Designing a minibinder against gamma-glutamylcyclotransferase

Target, a gamma-glutamylcyclotransferase from leotiomyceta: MSDDIHWYFAYGSNMLEEVFVKRRKIQPRKYEIAAINTHTLCFNVMGVPYTDPAMGGIRLREEQEIPVYGVAYQLTSEDMHRVILTEGGGIAYNTATLTATLQRDGSSISVTTLVARHQVDRSWERLPSQRYMGLLIRGAHEKSLPIEYQERMVSQPTFEPTSSLRFRLG

Starting binder, 64 residues: GKPVEEFLRIIREAARNGADSLEYAKAYLNYKARLKREGIVLTEREQEAIERELLTYLFAVDPH

Structure prediction before any mutation:
Amino acid sequence: MSDDIHWYFAYGSNMLEEVFVKRRKIQPRKYEIAAINTHTLCFNVMGVPYTDPAMGGIRLREEQEIPVYGVAYQLTSEDMHRVILTEGGGIAYNTATLTATLQRDGSSISVTTLVARHQVDRSWERLPSQRYMGLLIRGAHEKSLPIEYQERMVSQPTFEPTSSLRFRLG
Amino acid sequence: GKPVEEFLRIIREAARNGADSLEYAKAYLNYKARLKREGIVLTEREQEAIERELLTYLFAVDPH
Repeated sequence: MSDDIHWYFAYGSNMLEEVFVKRRKIQPRKYEIAAINTHTLCFNVMGVPYTDPAMGGIRLREEQEIPVYGVAYQLTSEDMHRVILTEGGGIAYNTATLTATLQRDGSSISVTTLVARHQVDRSWERLPSQRYMGLLIRGAHEKSLPIEYQERMVSQPTFEPTSSLRFRLG
Repeated sequence: GKPVEEFLRIIREAARNGADSLEYAKAYLNYKARLKREGIVLTEREQEAIERELLTYLFAVDPH
């Protein structure tokens, strides 16, 4: 039954096959490249202090901002539950049902995705680490997301520890 | 409290043993089920402390 098929929209490290398929061991039935035109990529979920200050999220888009692009994976209910659980759903993230527009043909699908649980205020936004942003850049390239979106990702400022901090950690 | 300290001990031991994100998630679900069975209601501060520590380990293994 098509009603038992669930679309999970990944805009973070899960876009990359190495992460989603190899490390998480999830085999989607298929995937589509898509955009959520109402939202934009931001970094508004607190990450790991001093190493990965912020994890990705999405928030309502202002007119001048590029829409968030990502990968819509068609998953079983079991795999959907596993993804949500292991991504901190119900802890750092809430699920949201949004409309995504497919790159292939411009059609719309309903997707489940994760939004910051505490995205009331943009003061929560921080810089992603270079390592974390690297996963997003690789995923966007691997999946051939639009070139303008890939350029936005490459241009994203990242967190790098100071030399004083490096001495303390290393 | 004691239940908060106990959970943090469990999750730190899992980290020392190389736990993956599913193992952390299962540990948290088991802990929540135990609190419910024992009728323990955490304060908001206690809940935030557990969530912050848990997310630190989850995101270190599998960033979003």

The site combines a largely nonpolar patch of the target (Val45, Met46, Met55, Ile91, Ala92 and Tyr93), a helical segment carrying Leu85 and Thr86, and the positively charged Arg23 and Arg24. The starting binder lays helix 2 against Leu85, Thr86 and Ile91, while helix 3 runs along the nonpolar patch toward the arginines. All structures and binding effects described here are computed, and none has been measured.

Variant 1. What do Y28Q in helix 2 and E51D in helix 3 do to the starting design? Prediction: Together they are expected to hurt binding. Binder Tyr28 and Glu51 both start out touching target Ile91, and Glu51 forms a salt bridge with target Arg117. The variant cannot be placed reliably on the target. Losing a ring and shortening an acid may leave Ile91 less covered, but neither replacement can be blamed alone.

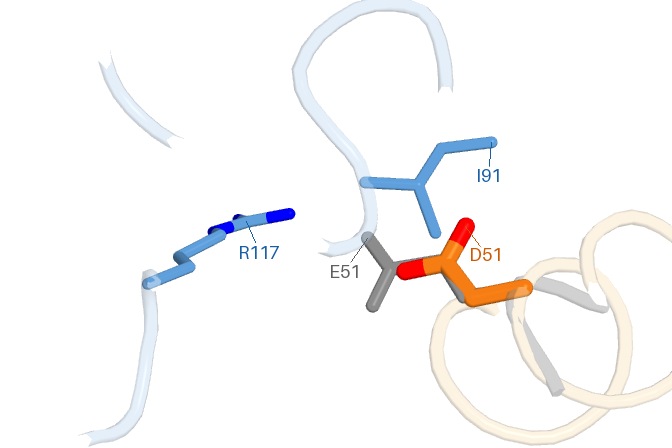
E51D beside target Ile91 and Arg117, with the old side chain gray, the new one orange and target residues blue. Only one of the repeated predictions is pictured each time, with dashes for its possible hydrogen bonds; the text follows the consensus of the predictions, so the two can differ.

Variant 2. How does L22D, in helix 2, affect the complex? Prediction: It is predicted to weaken binding. Binder Leu22 rests against target Thr86, and with aspartate there no dependable bound structure emerges. A short, charged side chain may give up nonpolar contact that this particular design relies on.

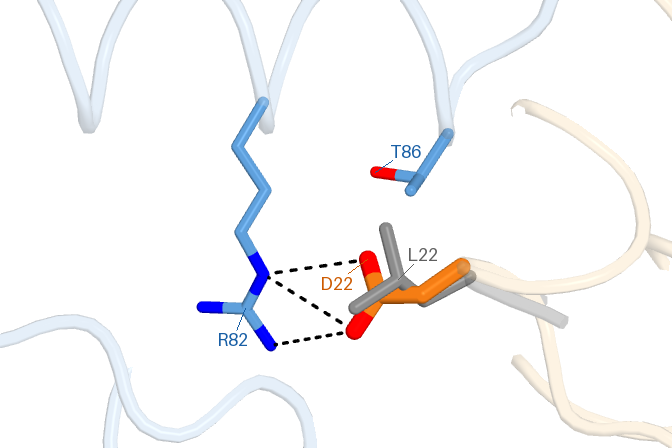
L22D with target Arg82 and Thr86.

Variant 3. What happens with Y28H, in helix 2? Prediction: The variant underperforms in silico. Histidine keeps a ring where binder Tyr28 meets target Ile91, but the binder's placement becomes uncertain. Like glutamine, histidine is smaller than tyrosine and quite polar, so it probably makes a poorer partner for isoleucine.

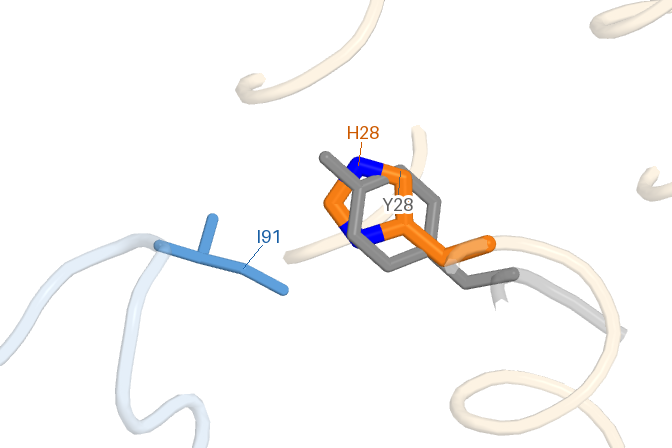
Y28H with target Ile91.

Variant 4. What comes of pairing L22I in helix 2 with A60S in helix 3? Prediction: Predicted binding is weaker, so the starting design stays in place. Binder Leu22 lies against target Thr86, while Ala60 only grazes target Val48. The variant has no trustworthy bound model. Isoleucine branches closer to the backbone and serine adds polarity beside a valine, and either could be responsible.

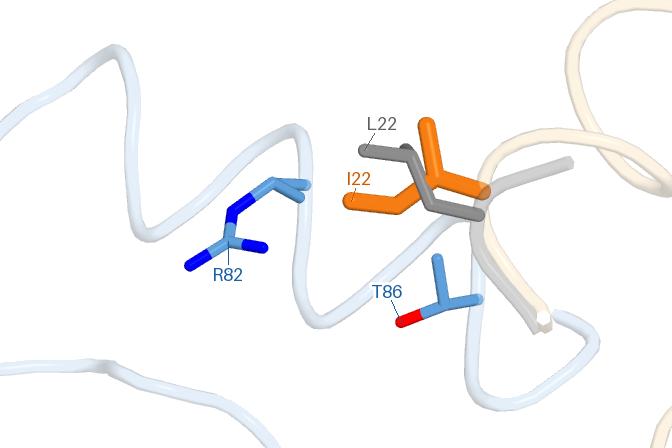
L22I with target Arg82 and Thr86.

Variant 5. How does L54Y, in helix 3, fare? Prediction: Predicted binding is much stronger, and this becomes the best design so far. Binder Tyr54 contacts target Ile91, as the leucine did, and its broad ring may cover that nonpolar side chain more fully. The gain comes even though binder Glu51 loses its salt bridge with target Arg117.

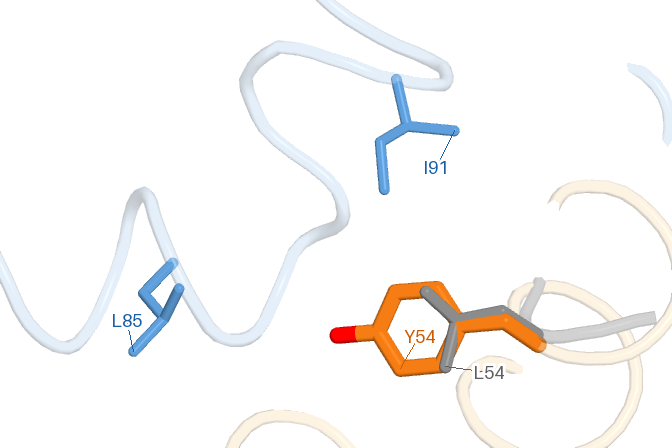
L54Y with target Leu85 and Ile91.

Variant 6. With Tyr54 in place, what do L22E in helix 2 and T56M in helix 3 do? Prediction: Predicted binding is about the same, and neither replacement is kept. In the best design so far, binder Leu22 touches target Arg82 and Thr86. Glutamate keeps the Thr86 contact and forms a salt bridge with Arg82. Binder Met56 settles against target Pro49, where threonine only brushed Val48 and Pro49. These new contacts bring no net gain.

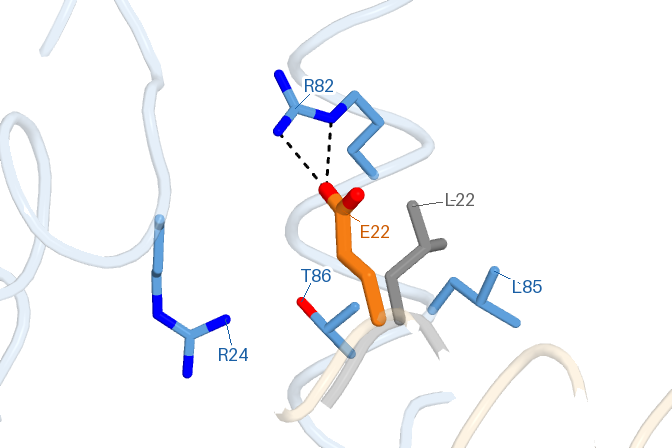
L22E with target Arg24, Arg82, Leu85 and Thr86.

Variant 7. What does L22D do now that the binder carries Tyr54? Prediction: It leaves predicted binding essentially unchanged and is not carried forward. Binder Asp22 gives up leucine's contact with target Thr86 but forms a salt bridge with Arg82, and binder His64 gains a contact with target Glu87. The same replacement is expected to hurt the starting design, so the charge pair, or a firmer hold through Tyr54, may compensate here.

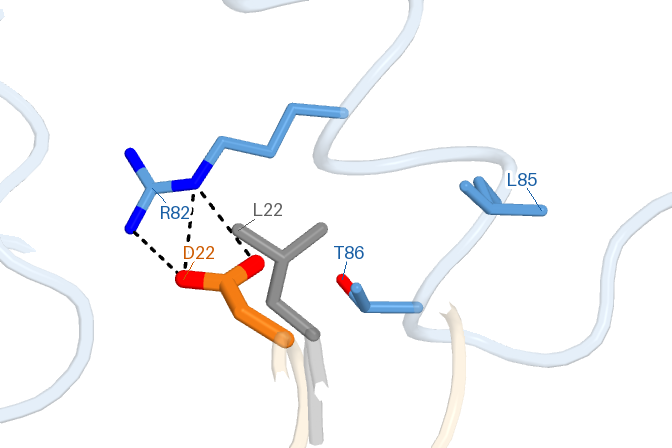
L22D with target Arg82, Leu85 and Thr86.

Variant 8. What is the effect of F59M, in helix 3? Prediction: It is predicted to destabilize the complex severely. Binder Phe59 sits against target Met55, Ala92 and Tyr93, and with methionine the binder finds no reliable position. Methionine is also nonpolar, which suggests that this patch needs the size and rigid, flat shape of the ring.

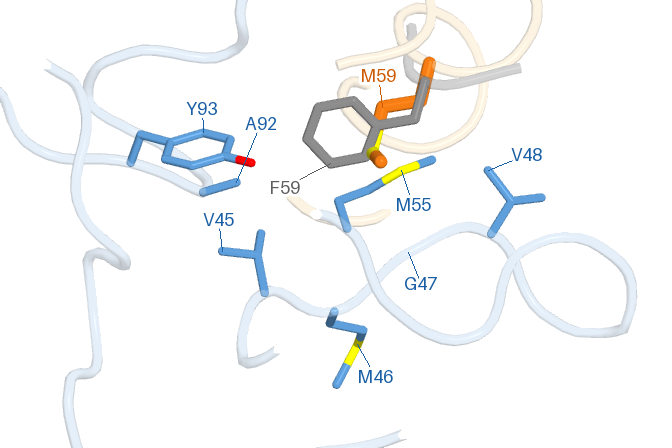
F59M with target Val45, Met46, Gly47, Val48, Met55, Ala92 and Tyr93.

Variant 9. How do E51F and D62W, both in helix 3, perform together? Prediction: The pair underperforms badly in silico. Binder Glu51 touches target Ile91, while Asp62 forms a salt bridge with target Arg23 and leans on Arg24. With both acids replaced, the bound arrangement is uncertain. Either bulky ring could crowd the interface, and their effects cannot be separated.

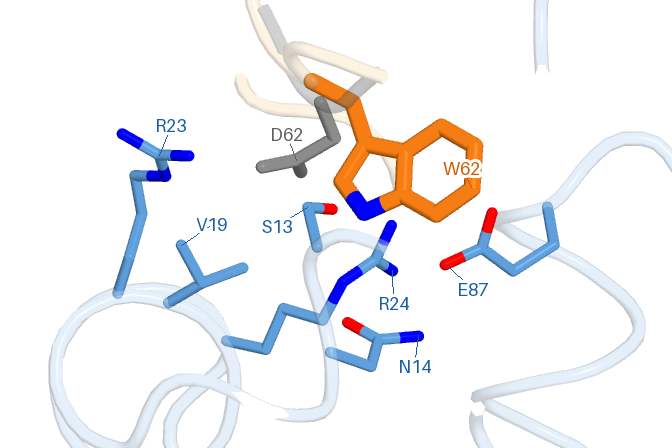
D62W, with the variant laid onto the earlier design's pose, near target Ser13, Asn14, Val19, Arg23, Arg24 and Glu87.

Variant 10. What does D62N do by itself? Prediction: It is expected to help binding, and Asn62 joins Tyr54 in the best design so far. Asparagine is about the size of aspartate but uncharged. It keeps the contact with target Arg24 and loses the salt bridge with Arg23. The contacts do not explain the gain, though a neutral amide may be less costly to shield from water.

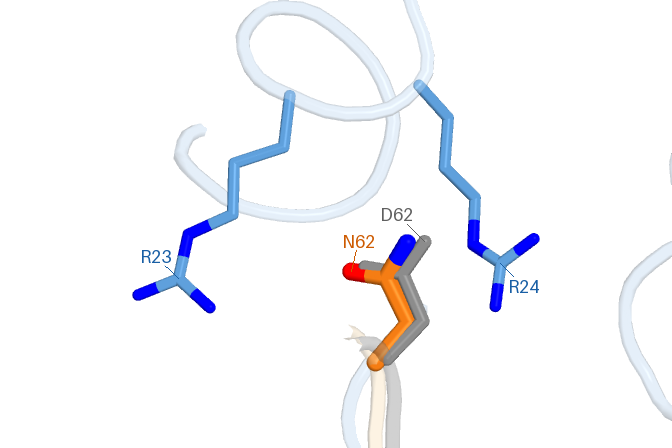
D62N with target Arg23 and Arg24.

Variant 11. What follows from E48K and P63I, both in helix 3? Prediction: Together they are predicted to strengthen binding, and both are carried forward. Binder position 48 has no lasting target contact as glutamate or lysine. Binder Ile63 keeps proline's contacts with target Met55 and Tyr132, adds Asp52, and makes a backbone hydrogen bond to Arg131 in place of one to Ser13. Nearby, binder Phe59 gains target Val45, and Asn62 trades simple contact with Arg24 for hydrogen bonds to Arg24 and the Thr86 backbone. Binder His64 loses its packing and hydrogen bond with target Tyr11. Isoleucine may let the helix end settle more favorably, but a contribution from the charge reversal cannot be excluded.

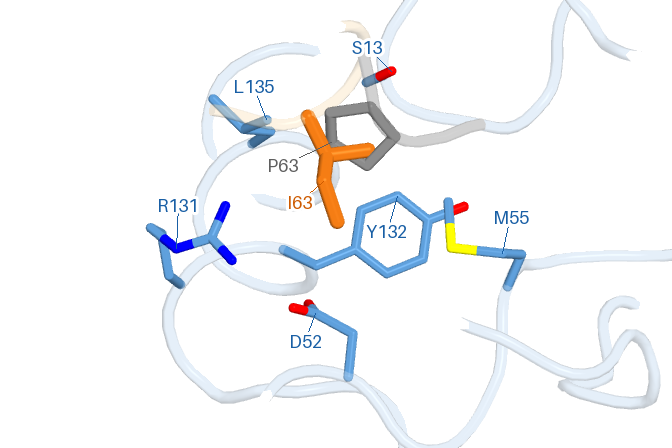
P63I with target Ser13, Asp52, Met55, Arg131, Tyr132 and Leu135.

Variant 12. How does the complex respond to A25F in helix 2 with N62S in helix 3? Prediction: Predicted binding is far weaker. Binder Phe25 touches target Leu85, as alanine did, and adds Thr86, but binder Ser21 loses Thr86 and Leu29 loses Leu85. Binder Ser62 keeps the hydrogen bond to target Arg24 but not the one to the Thr86 backbone. The ring may prop helix 2 away and serine may be too short, though neither is tested alone.

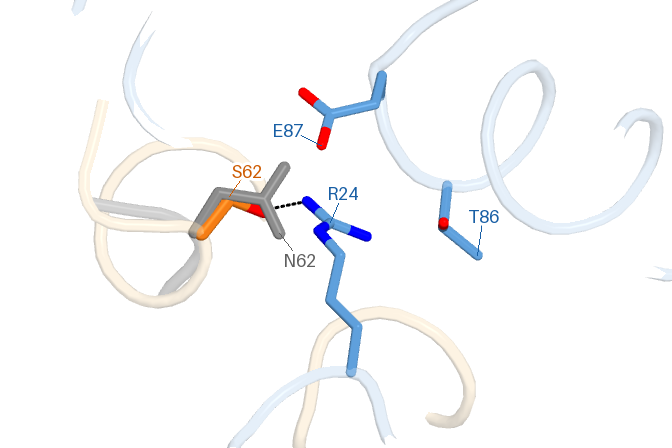
N62S with target Arg24, Thr86 and Glu87.

Variant 13. What happens with L58S, in helix 3? Prediction: The replacement is expected to hurt binding greatly. Binder Leu58 presses against target Thr86, and the serine variant yields no convincing complex. A small polar side chain probably leaves a gap where leucine supplies nonpolar contact.

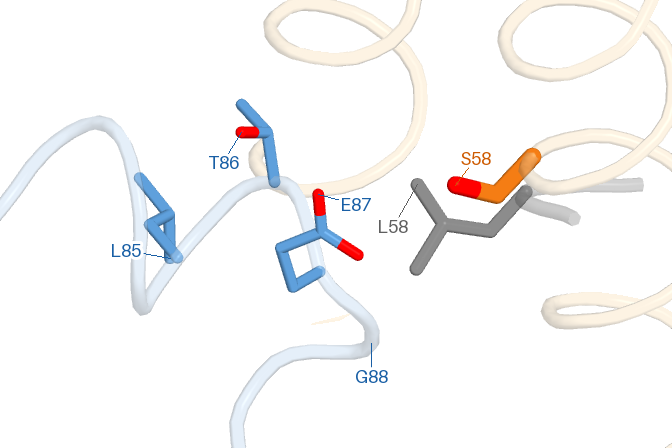
L58S with target Leu85, Thr86, Glu87 and Gly88.

Variant 14. What about L58T together with N62R, both in helix 3? Prediction: The combination is predicted to weaken binding sharply. It alters binder Leu58, which touches target Thr86, and Asn62, which hydrogen bonds to Arg24 and the Thr86 backbone. No bound structure can be trusted. Threonine may be too small, and arginine brings a long, positive side chain near the target's own arginines, so either could account for the loss.

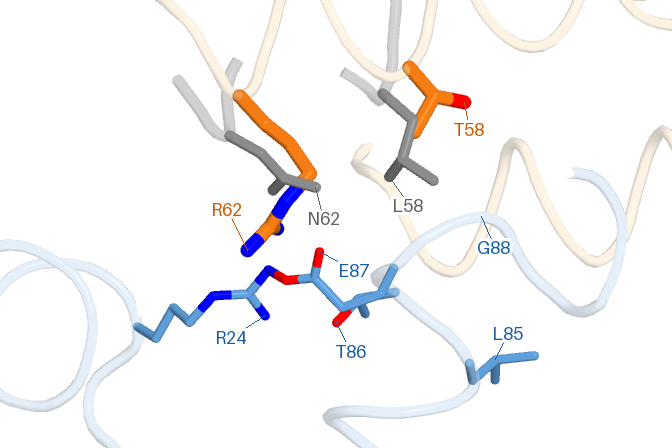
N62R and L58T with target Arg24, Leu85, Thr86, Glu87 and Gly88.

Variant 15. How does L58Y compare? Prediction: It underperforms by a wide margin in silico. With tyrosine replacing binder Leu58 against target Thr86, the binder again has no well-defined placement. Since both smaller and larger side chains fare poorly, this spot seems to need leucine's size and nonpolar shape.

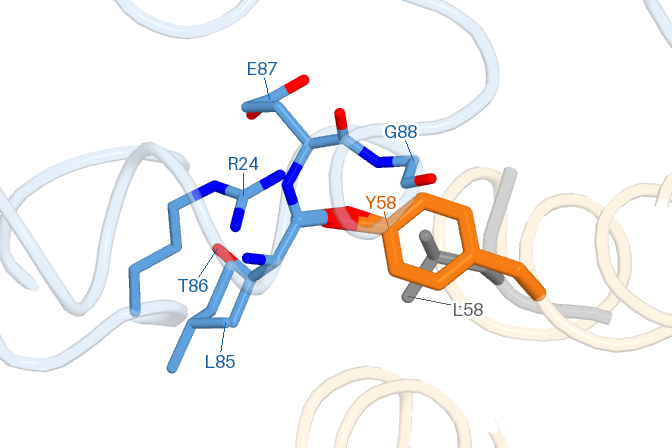
L58Y with target Arg24, Leu85, Thr86, Glu87 and Gly88.

Variant 16. What does S21A, in helix 2, do? Prediction: Predicted binding stays about level, and serine is retained. Binder Ala21 touches target Thr86 just as Ser21 does, which suggests that the hydroxyl contributes little and either small residue fits.

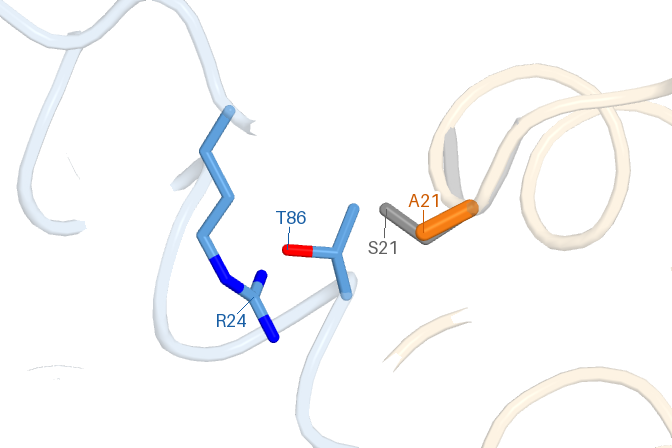
S21A with target Arg24 and Thr86.

Variant 17. What is the effect of Y54M, in helix 3? Prediction: It is predicted to destabilize the complex markedly. Binder Met54 still touches target Ile91, and the salt bridge between binder Glu51 and target Arg117 returns. Methionine thus resembles the original leucine, supporting the inference that the tyrosine ring matters more than that charge pair.

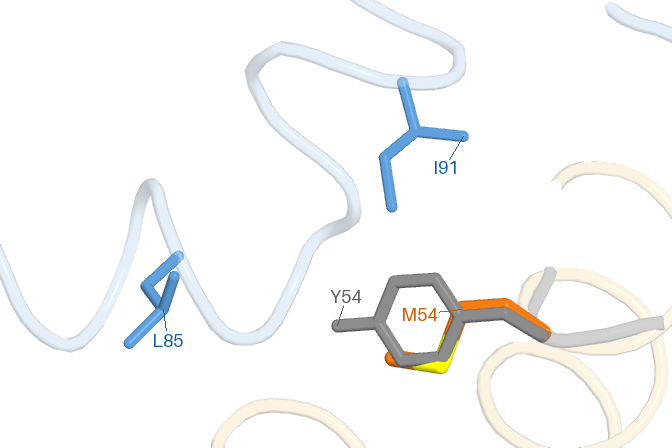
Y54M with target Leu85 and Ile91.

The best design overall is variant 11, which carries E48K, L54Y, D62N and P63I. Its predicted binding is much stronger than the starting design's, and its interface is modelled with confidence.

Final binder: GKPVEEFLRIIREAARNGADSLEYAKAYLNYKARLKREGIVLTEREQKAIEREYLTYLFAVNIH

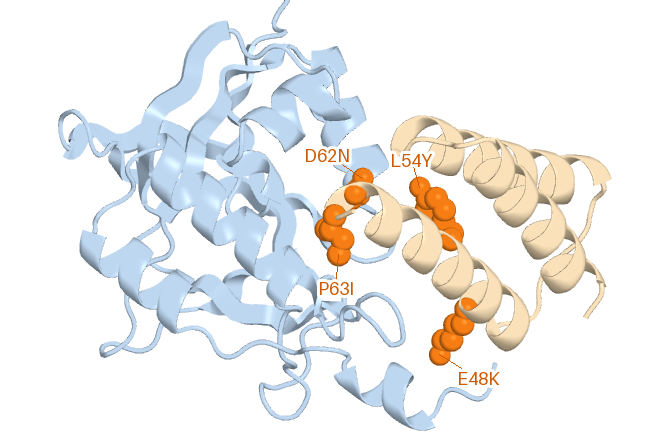
The whole final complex, with the target pale blue, the binder pale orange and the side chains that differ from the start as orange spheres.

For this target, the predictions favor an interface carried by well-fitted nonpolar and aromatic side chains on helix 3. Binder position 54 does best with tyrosine against target Ile91, which Tyr28 also covers from helix 2. Position 58 favors leucine against target Thr86, and position 59 favors phenylalanine against Val45, Met55, Ala92 and Tyr93. At the helix end, the models prefer a neutral asparagine at 62, beside target Arg24 and the Thr86 backbone. They also favor isoleucine at 63, against target Met55 and Tyr132, though it is tested only together with Lys48.

Binder positions 21 and 22 look more forgiving, accepting alanine and an acid respectively once Tyr54 is present. The predictions argue against methionine at 54 or 59, histidine at 28, and shrinking or enlarging Leu58. Bulky residues at 25, 51 and 62 are suspect, but appear only in paired replacements. Salt bridges alone are a poor guide here, since adding one brings no predicted gain and two of the improvements in predicted binding come with the loss of one.